User: I'm starting from two sequences. The target is the TrmB N-terminal domain-containing transcription regulator from Thermoplasmata, possibly just one domain of it: MFTWIFGENPFVKVLDFMTDHLDYDYSVSDIAEYSEVSRPSVYRVLPALLEKGIIAKTREVGNSTMYKLDTGNSVVRQMLKFDFELSRLIAESEKVPQATVQKTSAKKNARPQTRHSGVATFS
The other is the starting binder, a 63-residue minibinder: SYERSRERAIEALLNLLRAMKENGFLPTAEMLRNPQRRFGVLKEVAAIFDMSEEEALRIIRAQ

The two are predicted to dock like this:
Amino acid sequence: MFTWIFGENPFVKVLDFMTDHLDYDYSVSDIAEYSEVSRPSVYRVLPALLEKGIIAKTREVGNSTMYKLDTGNSVVRQMLKFDFELSRLIAESEKVPQATVQKTSAKKNARPQTRHSGVATFS
Amino acid sequence: SYERSRERAIEALLNLLRAMKENGFLPTAEMLRNPQRRFGVLKEVAAIFDMSEEEALRIIRAQ
């Protein structure tokens, strides 16, 4: 959703993923896979996201640090509010001829499927 | 209603852009100057808000 307005750069792609899946924490590998950016790119944007308080470290799992959207941050709150209002508008616009169906509302708070990096699917 | 939801969504977008600018957050009007990022998917935003793509871009860039 945010990539539509703000562009397809790693920074915005990571934000778009995190706001669509706000209830869970994710490793760098998870973020890279689901945001469709390289791991080096995720490592490049993480410091700014942490410094601005957009994301926060939650825990360590093995050698992996986990990160989650910080819903207490004012920018994050505005991102979530916009995403909610836009999703509601799309739902009320039943005859909108667009490819961006209401797929975001049902998946927003669900943990993404643990697909294995685009290799053979487990199903 | 649709009209009320449209106004709320536009207001929410403007509030987001303002918060981003005030916090020095990168997604700004400058990023929206990249035409390859805005054409296909920005059309959907313009259609949702019932405005031209140029007007949608001007609103976003004005923040």
Where does the binder sit?

Reply: On a mostly helical, mostly greasy face of the target. Target F2, W4, I5, F6, F11, V12 and L15 supply one part; target V75, Q78, M79, F82, L86 and L89 supply another, edged by the charged residues K81, E85, R88 and E92. Target K52 and I54 lie near the binder's loop at F25. The binder's first helix runs along the second part, while its second and third helices mainly face the first. All of this comes from modelled structures, and every statement about binding here is likewise a computed prediction, not a measurement.

User: Take the swap E to N at position 44. Is this mutant predicted to bind the target more tightly than the parent does?

Reply: E44 is on the binder's third helix, and it only comes near target W4. Yes, tighter binding is predicted, so this mutant becomes the parent. N44 hydrogen-bonds to the backbone of target W4 and I5 and rests against both. Nearby, binder G24 gains a backbone hydrogen bond to target K52, and L16 loses target F6. A likely reason is that a neutral amide can pair with backbone without bringing a charge to a greasy spot.

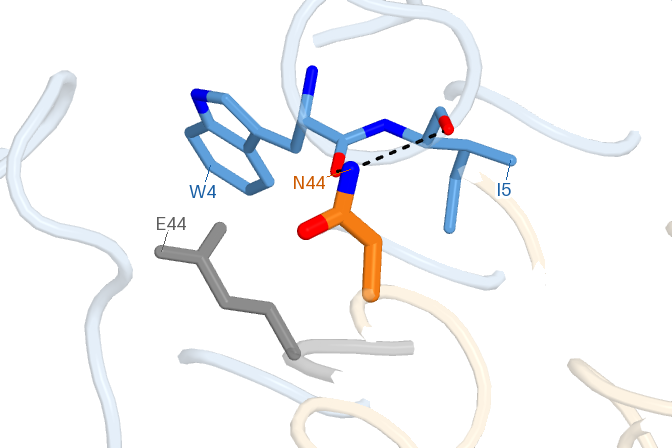
Close-up of E to N at position 44 beside target W4 and I5, with the old side chain gray, the new one orange and the target blue; the old binder is laid onto the new pose. In every panel, a dashed line is a polar contact in that particular model; the description keeps to bonds found in a majority of the models.

User: Next, three swaps together: A to R at position 9, N to L at position 23 and V to S at position 41. Do they compromise binding?

Reply: In the parent, A9 lies against target E85 and L89, N23 against target V75, and V41 against target I5 and F6. Yes, binding is predicted to be badly compromised, and the parent stays. The model finds no dependable placement for this mutant, so there are no new contacts to interpret. Putting polar serine where valine met two greasy residues may contribute, but the three swaps can't be separated.

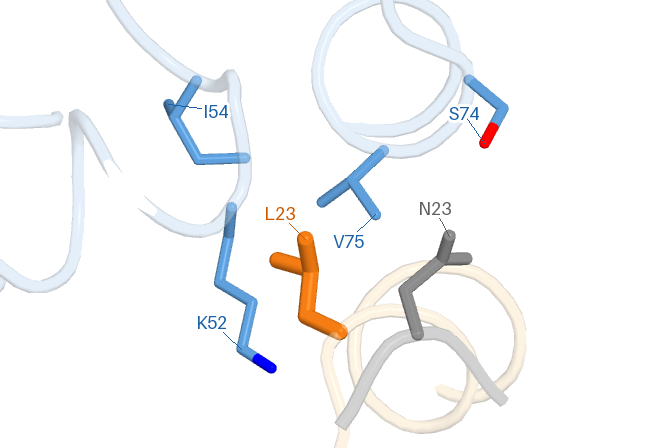
Close-up of N to L at position 23 near target K52, I54, S74 and V75, with the mutant laid onto the earlier design's pose.

User: What is the expected affinity change for M to L at position 20?

Reply: M20, on the first helix, sits close to target F6 and V75 without much contact. None to speak of is expected, so the parent is kept. L20 does settle against target V75, and binder N23 gains a backbone hydrogen bond to target K52, but F25 loses target L15 and V41 loses target F6. One greasy side chain replaces another of similar size, which probably explains the small effect.

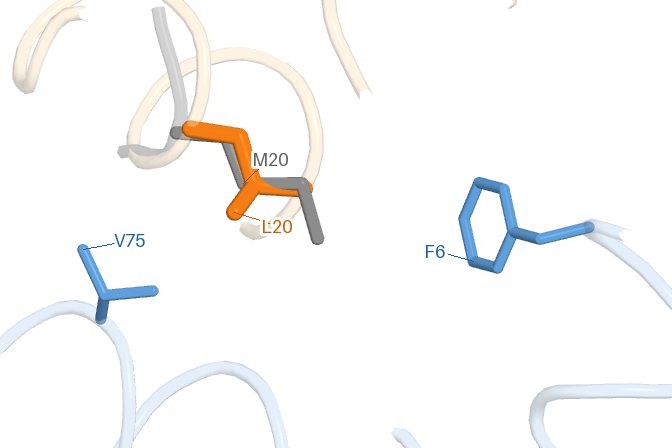
Close-up of M to L at position 20 beside target F6 and V75.

User: Now S to A at position 1, R to K at position 6 and D to E at position 50. Would you class the effect on binding as increased, decreased or unchanged?

Reply: S1 is loosely near target E92 and R6 loosely near target L89, while D50 forms a salt bridge with target K95. Decreased, according to the prediction, and the parent carries on. A1 and K6 stay about where their predecessors were, but E50 makes no steady contact with the target. The lost salt bridge is the natural suspect, since the other two contacts hardly change, though the swaps weren't tried separately.

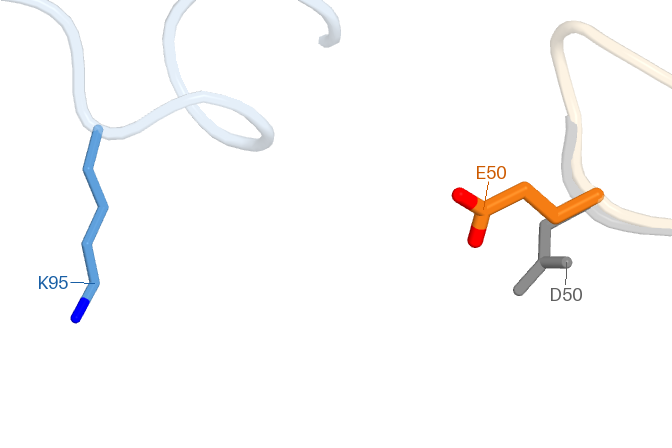
Close-up of D to E at position 50 near target K95.

User: Does the mutant with F to W at position 25, N to Y at position 44 and D to E at position 50 leave binding unchanged?

Reply: F25 is surrounded by target F11, L15, L49, K52 and I54. N44 has its hydrogen bonds to the backbone of target W4 and I5, and D50 its salt bridge with target K95. No, binding is predicted to go down, and the parent stays. W25 swaps target L49 for V75 and M79, Y44 keeps only W4, and E50 again has no steady contact. Losing the polar links at 44 and 50 may outweigh the tryptophan's added contacts, but the shares are unknown.

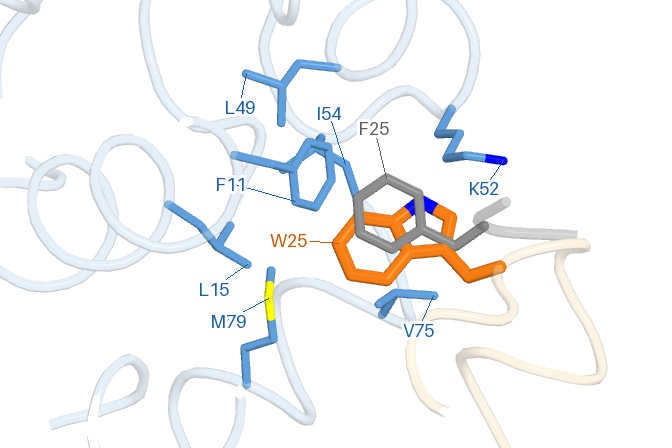
Close-up of F to W at position 25 among target F11, L15, L49, K52, I54, V75 and M79.

User: Is the mutant with A to R at position 9, L to F at position 16 and A to P at position 19 predicted to bind more tightly than the parent?

Reply: All three are on the first helix. A9 lies against target E85 and L89, L16 against target Q78, M79 and F82, and A19 against target V75 and Q78. No, far weaker binding is predicted, and the parent is unchanged. Again the model can't place the mutant reliably, so its contacts can't be read. Proline tends to disrupt a helix, which makes P19 a plausible contributor, though not a proven one.

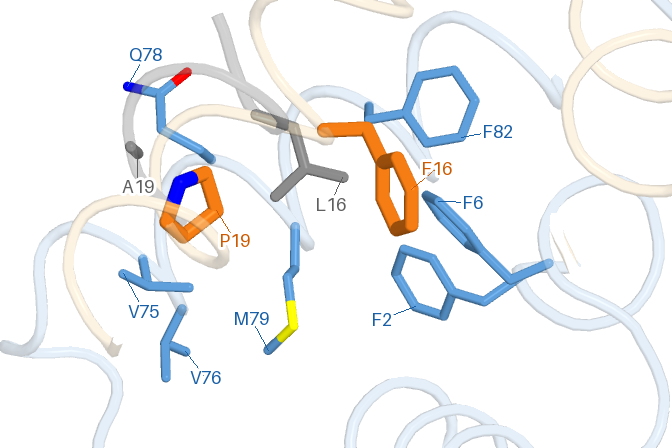
Close-up of L to F at position 16 and A to P at position 19 near target F2, F6, V75, V76, Q78, M79 and F82, with the mutant laid onto the earlier design's pose.

User: Tell me whether R to F at position 8, A to V at position 9 and M to I at position 20 compromise binding.

Reply: R8 lies along target E85 but also close to target R88, a like charge. A9 meets target E85 and L89, and M20 is only near target F6 and V75. Yes, severely, by the prediction, so the parent holds. Yet F8 still touches E85, V9 reaches target F82 and L86 as well as its old partners, and I20 stays where M20 was. The contacts don't explain so large a loss. F8 does give up a positive charge beside an acidic residue, which may be part of it.

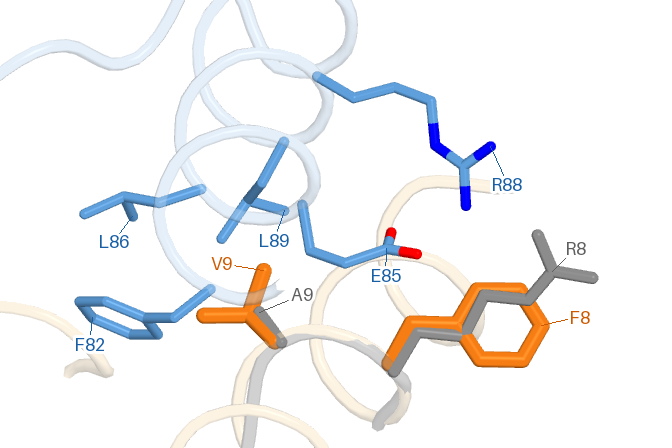
Close-up of R to F at position 8 and A to V at position 9 beside target F82, E85, L86, R88 and L89.

User: What affinity change is expected for Y to I at position 2, S to R at position 5 and L to M at position 13?

Reply: Y2 rests on target L89 and S93. S5 touches target L89 and hydrogen-bonds to target E92, and L13 lies against target F82. A decrease is expected, and the parent remains. I2 keeps its partners and adds E92, M13 keeps F82, and R5 forms a salt bridge with E92. However, R5 also crowds target R88, and a clash of like charges may offset that salt bridge. Farther away, G24 loses its backbone bond to target K52 and N44 its bond to the backbone of I5.

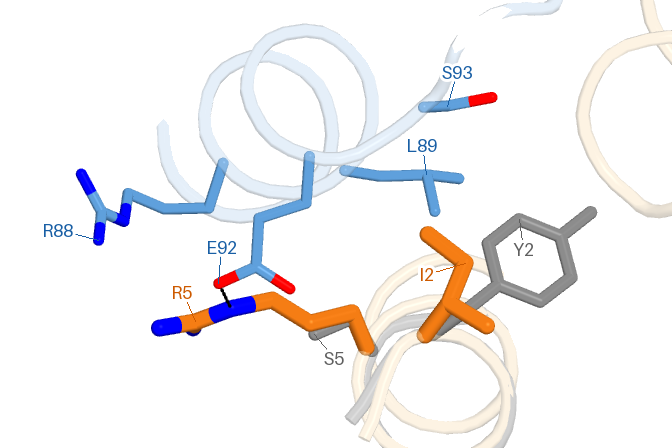
Close-up of Y to I at position 2 and S to R at position 5 near target R88, L89, E92 and S93.

User: Classify the effect of A to S at position 9, L to I at position 13 and A to M at position 19: increased, decreased or unchanged?

Reply: A9 lies against target E85 and L89, L13 against target F82, and A19 against target V75 and Q78. Decreased, and by a large margin, is the prediction; the parent stays. No trustworthy placement comes out of the model, so new contacts can't be described. Methionine is much bulkier than alanine, so crowding at 19 is possible, but nothing here isolates it.

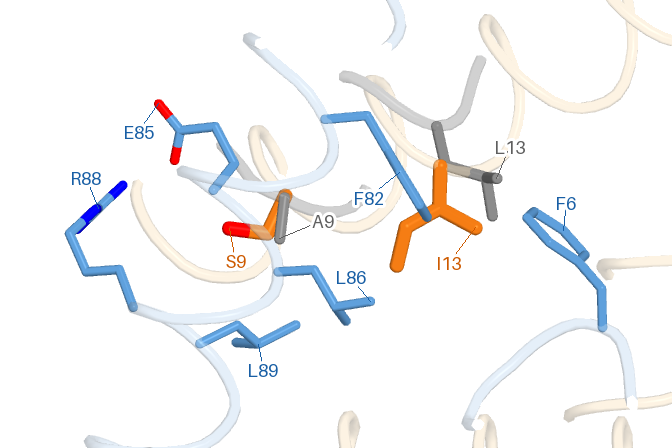
Close-up of A to S at position 9 and L to I at position 13 near target F6, F82, E85, L86, R88 and L89.

User: Does combining S to P at position 5, L to F at position 13 and L to K at position 17 leave binding unchanged?

Reply: S5 has its contact with target L89 and its hydrogen bond to target E92. L13 lies against target F82, and L17 against target F6. No, binding is predicted to fall sharply, and the parent is kept. P5 retains L89 but not the hydrogen bond. F13 gains target I5 and F6, while K17 has no steady contact at all. Binder Y2 also loses both of its partners. Swapping a greasy leucine for a charged lysine near F6 is a likely cost, though it can't be split from the rest.

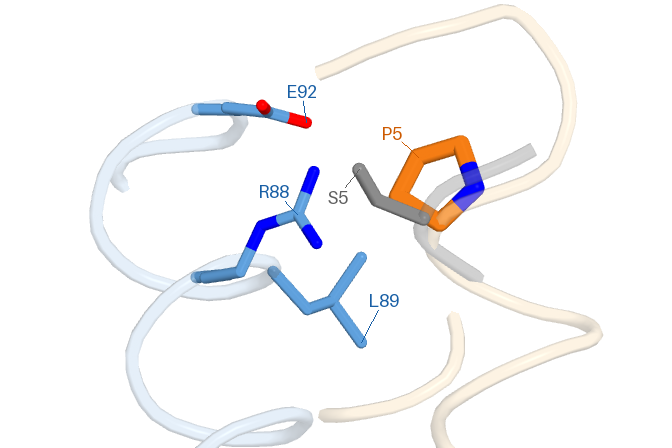
Close-up of S to P at position 5 beside target R88, L89 and E92.

User: On its own, is A to S at position 12 predicted to bind the target more tightly than the parent?

Reply: A12 is on the first helix, against target F82 and E85. No, just as tightly, the prediction says, so the parent doesn't change. S12 touches the same two residues. The two side chains are both small, which probably explains why so little happens.

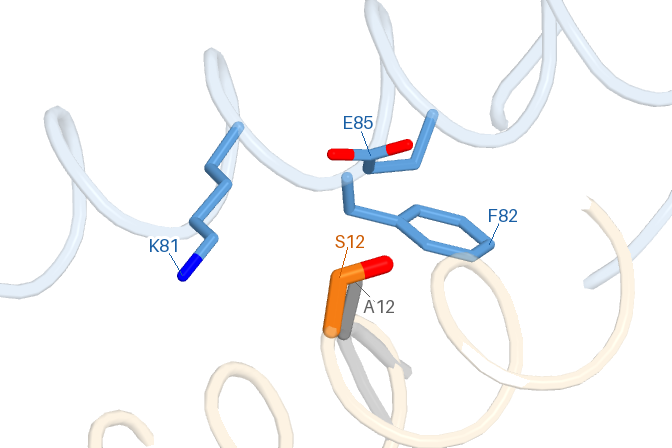
Close-up of A to S at position 12 beside target K81, F82 and E85.

User: Do S to A at position 5, N to A at position 23 and T to F at position 28 compromise binding?

Reply: S5 touches target L89 and hydrogen-bonds to target E92, N23 rests on target V75, and T28, on the second helix, is only near target F6 and F11. They don't; predicted binding gets stronger, and this mutant is the new parent. A5 lies against L89 and E92 without the hydrogen bond. A23 makes a backbone hydrogen bond to target K52, in place of G24's. F28 reaches target F6, V12 and L15. That large aromatic side chain meeting a greasy patch is a likely source of the gain, but the three swaps arrive together.

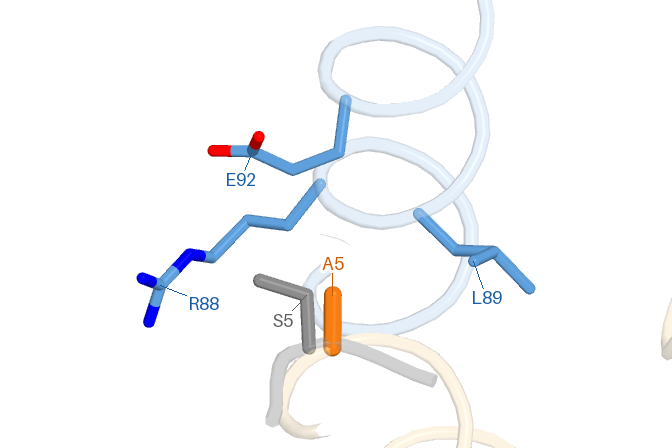
Close-up of S to A at position 5 beside target R88, L89 and E92.

User: From that parent, what is the expected affinity change for L to K at position 14, R to L at position 38 and V to I at position 41?

Reply: L14 and R38 have no steady contact with the target, while V41 lies against target I5 and F6. An increase is expected, and this mutant becomes the parent. K14 and L38 still don't touch the target, and I41 keeps F6 but not I5. Elsewhere, P27 gains target A48 and V45 gains I5, while F28 loses V12. These modest shifts don't clearly explain the improvement, and no single swap can be credited.

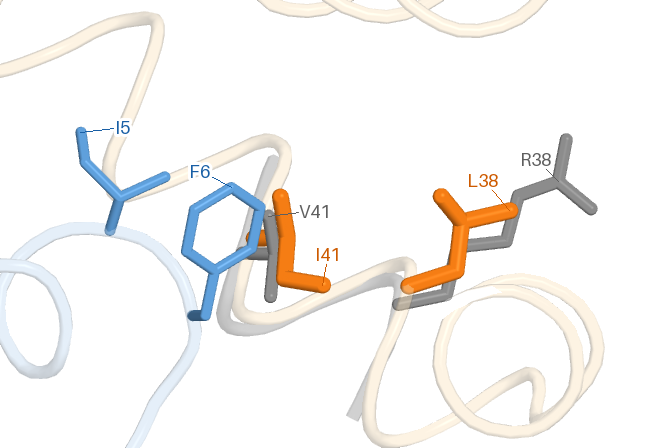
Close-up of R to L at position 38 and V to I at position 41 near target I5 and F6.

User: Classify M to L at position 20, L to G at position 26 and I to V at position 48, taken together: increased, decreased or unchanged?

Reply: M20 is only near target V75, L26 has no steady contact, and I48 lies against target W4 and I5. Unchanged, by the prediction, and the parent stays. L20 settles on V75, G26 still touches nothing, and V48 keeps I5 but loses W4. Binder F28 and M31 both lose target F6, and V45 loses I5. The contacts alone would suggest some weakening, so they don't account for the level result.

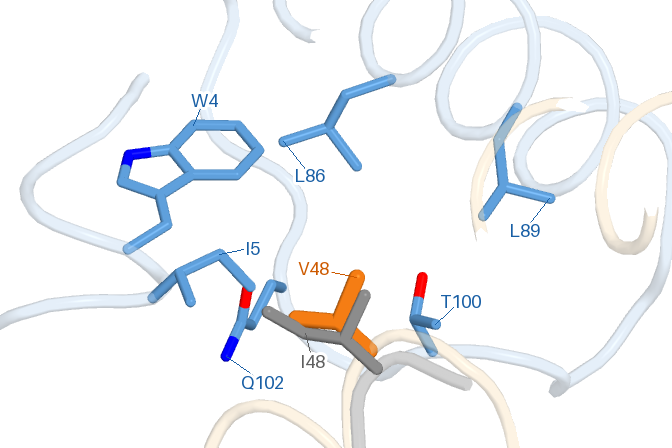
Close-up of I to V at position 48 near target W4, I5, L86, L89, T100 and Q102.

User: Does the mutant with A to E at position 12, F to Q at position 25 and R to P at position 37 leave binding unchanged?

Reply: A12 lies against target K81, F82 and E85. F25 sits among target F11, A48, L49 and I54, and R37 is only near target N9. No, binding is predicted to go down, and the parent remains. E12 touches the same three residues and P37 touches none. Q25 keeps I54 and picks up K52 and V75, but loses F11, A48 and L49. A polar side chain probably suits that greasy setting poorly, though the other swaps may matter too.

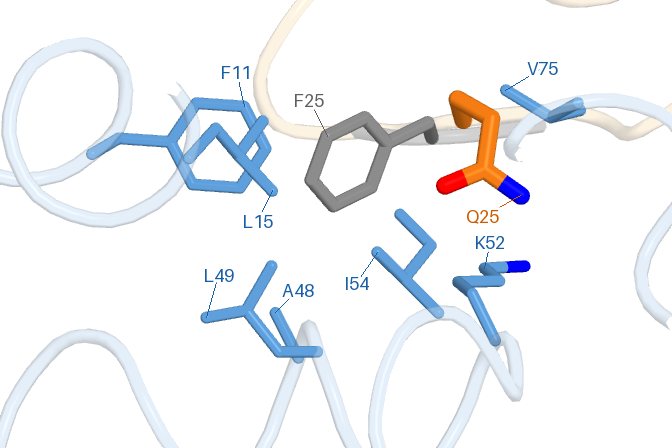
Close-up of F to Q at position 25 among target F11, L15, A48, L49, K52, I54 and V75.

User: Is N to T at position 15 predicted to bind more tightly than the parent?

Reply: N15, on the first helix, is only near target Q78. No, just as tightly, by the prediction, so the parent is kept. T15 makes firmer contact with Q78, while binder A19 loses target V75. One small gain and one small loss may simply cancel.

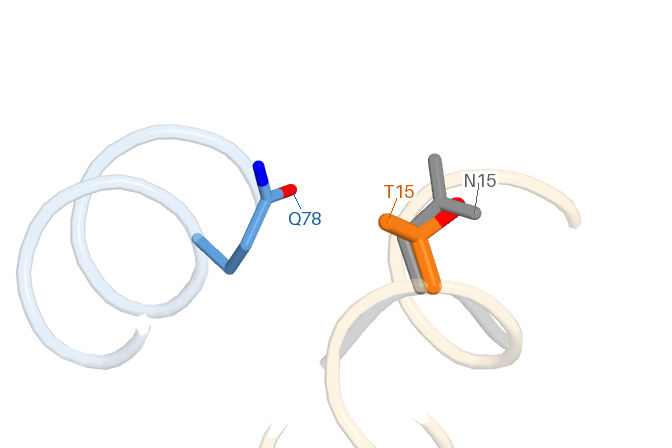
Close-up of N to T at position 15 beside target Q78.

User: Tell me whether A to G at position 12, V to H at position 45 and I to V at position 48 compromise binding.

Reply: A12 lies against target K81, F82 and E85, V45 against target I5, and I48 against target W4 and I5. Yes, predicted binding drops a long way, and the parent stands. G12 is merely near F82. H45 keeps I5 and adds W4, while V48 holds W4, gains target L89 and loses I5. N44 also loses its bond to the backbone of I5, and L17 loses target F6. Glycine has no side chain to offer, so G12 is a plausible weak point, but this mutant can't prove it.

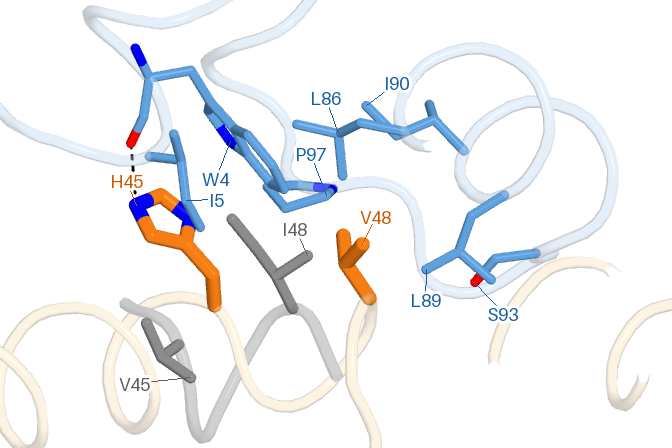
Close-up of V to H at position 45 and I to V at position 48 near target W4, I5, L86, L89, I90, S93 and P97.

User: So which design ends up best?

Reply: The parent carrying N44, A5, A23, F28, K14, L38 and I41. Its predicted binding is far stronger than the starting binder's. Its sequence is: SYERARERAIEALKNLLRAMKEAGFLPFAEMLRNPQRLFGILKNVAAIFDMSEEEALRIIRAQ

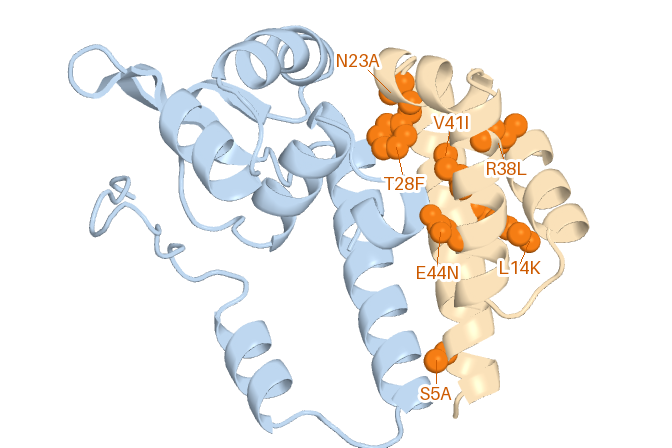
The whole final complex, with the target pale blue, the binder pale orange, and the side chains that differ from the start shown as orange spheres.

User: What does this target want from a binder?

Reply: The predictions favor a greasy, close-fitting surface with a few well-placed polar links. On the first helix, L13, L16 and L17 face target F82, M79 and F6, and should stay greasy; the mutant with a lysine at 17 is predicted to fall sharply, though in company. A9 and A19 are best left as alanine: every mutant altering either one is predicted to fare far worse, though never with that swap alone. Position 12 accepts alanine or serine, while glycine and glutamate appear only in mutants predicted to be weaker.

F25 should remain phenylalanine, since both the tryptophan and glutamine mutants come out weaker in the predictions, again with other swaps present. F28 adds aromatic contact with target F6, and position 41 suits valine or isoleucine. On the third helix, V45, I48 and F49 cover target W4, I5, F82, L86 and L89; valine at 48 seems tolerable in one combination.

The clearest polar lesson is N44. Tried alone, it is predicted to beat glutamate, and it reaches the backbone of target W4 and I5. At position 5, alanine sits in a mutant predicted to be stronger, arginine and proline in ones predicted to be weaker. D50 may help through target K95, as both mutants with glutamate there are predicted to be weaker, but the final model shows no such salt bridge. Positions 15 and 20 are forgiving: threonine and leucine, each tried alone, change little.

What to avoid, then, is charge against the greasy patches, proline or extra bulk within the first helix, and positive charge close to target R88. Apart from the single swaps, these remain leads to test one at a time.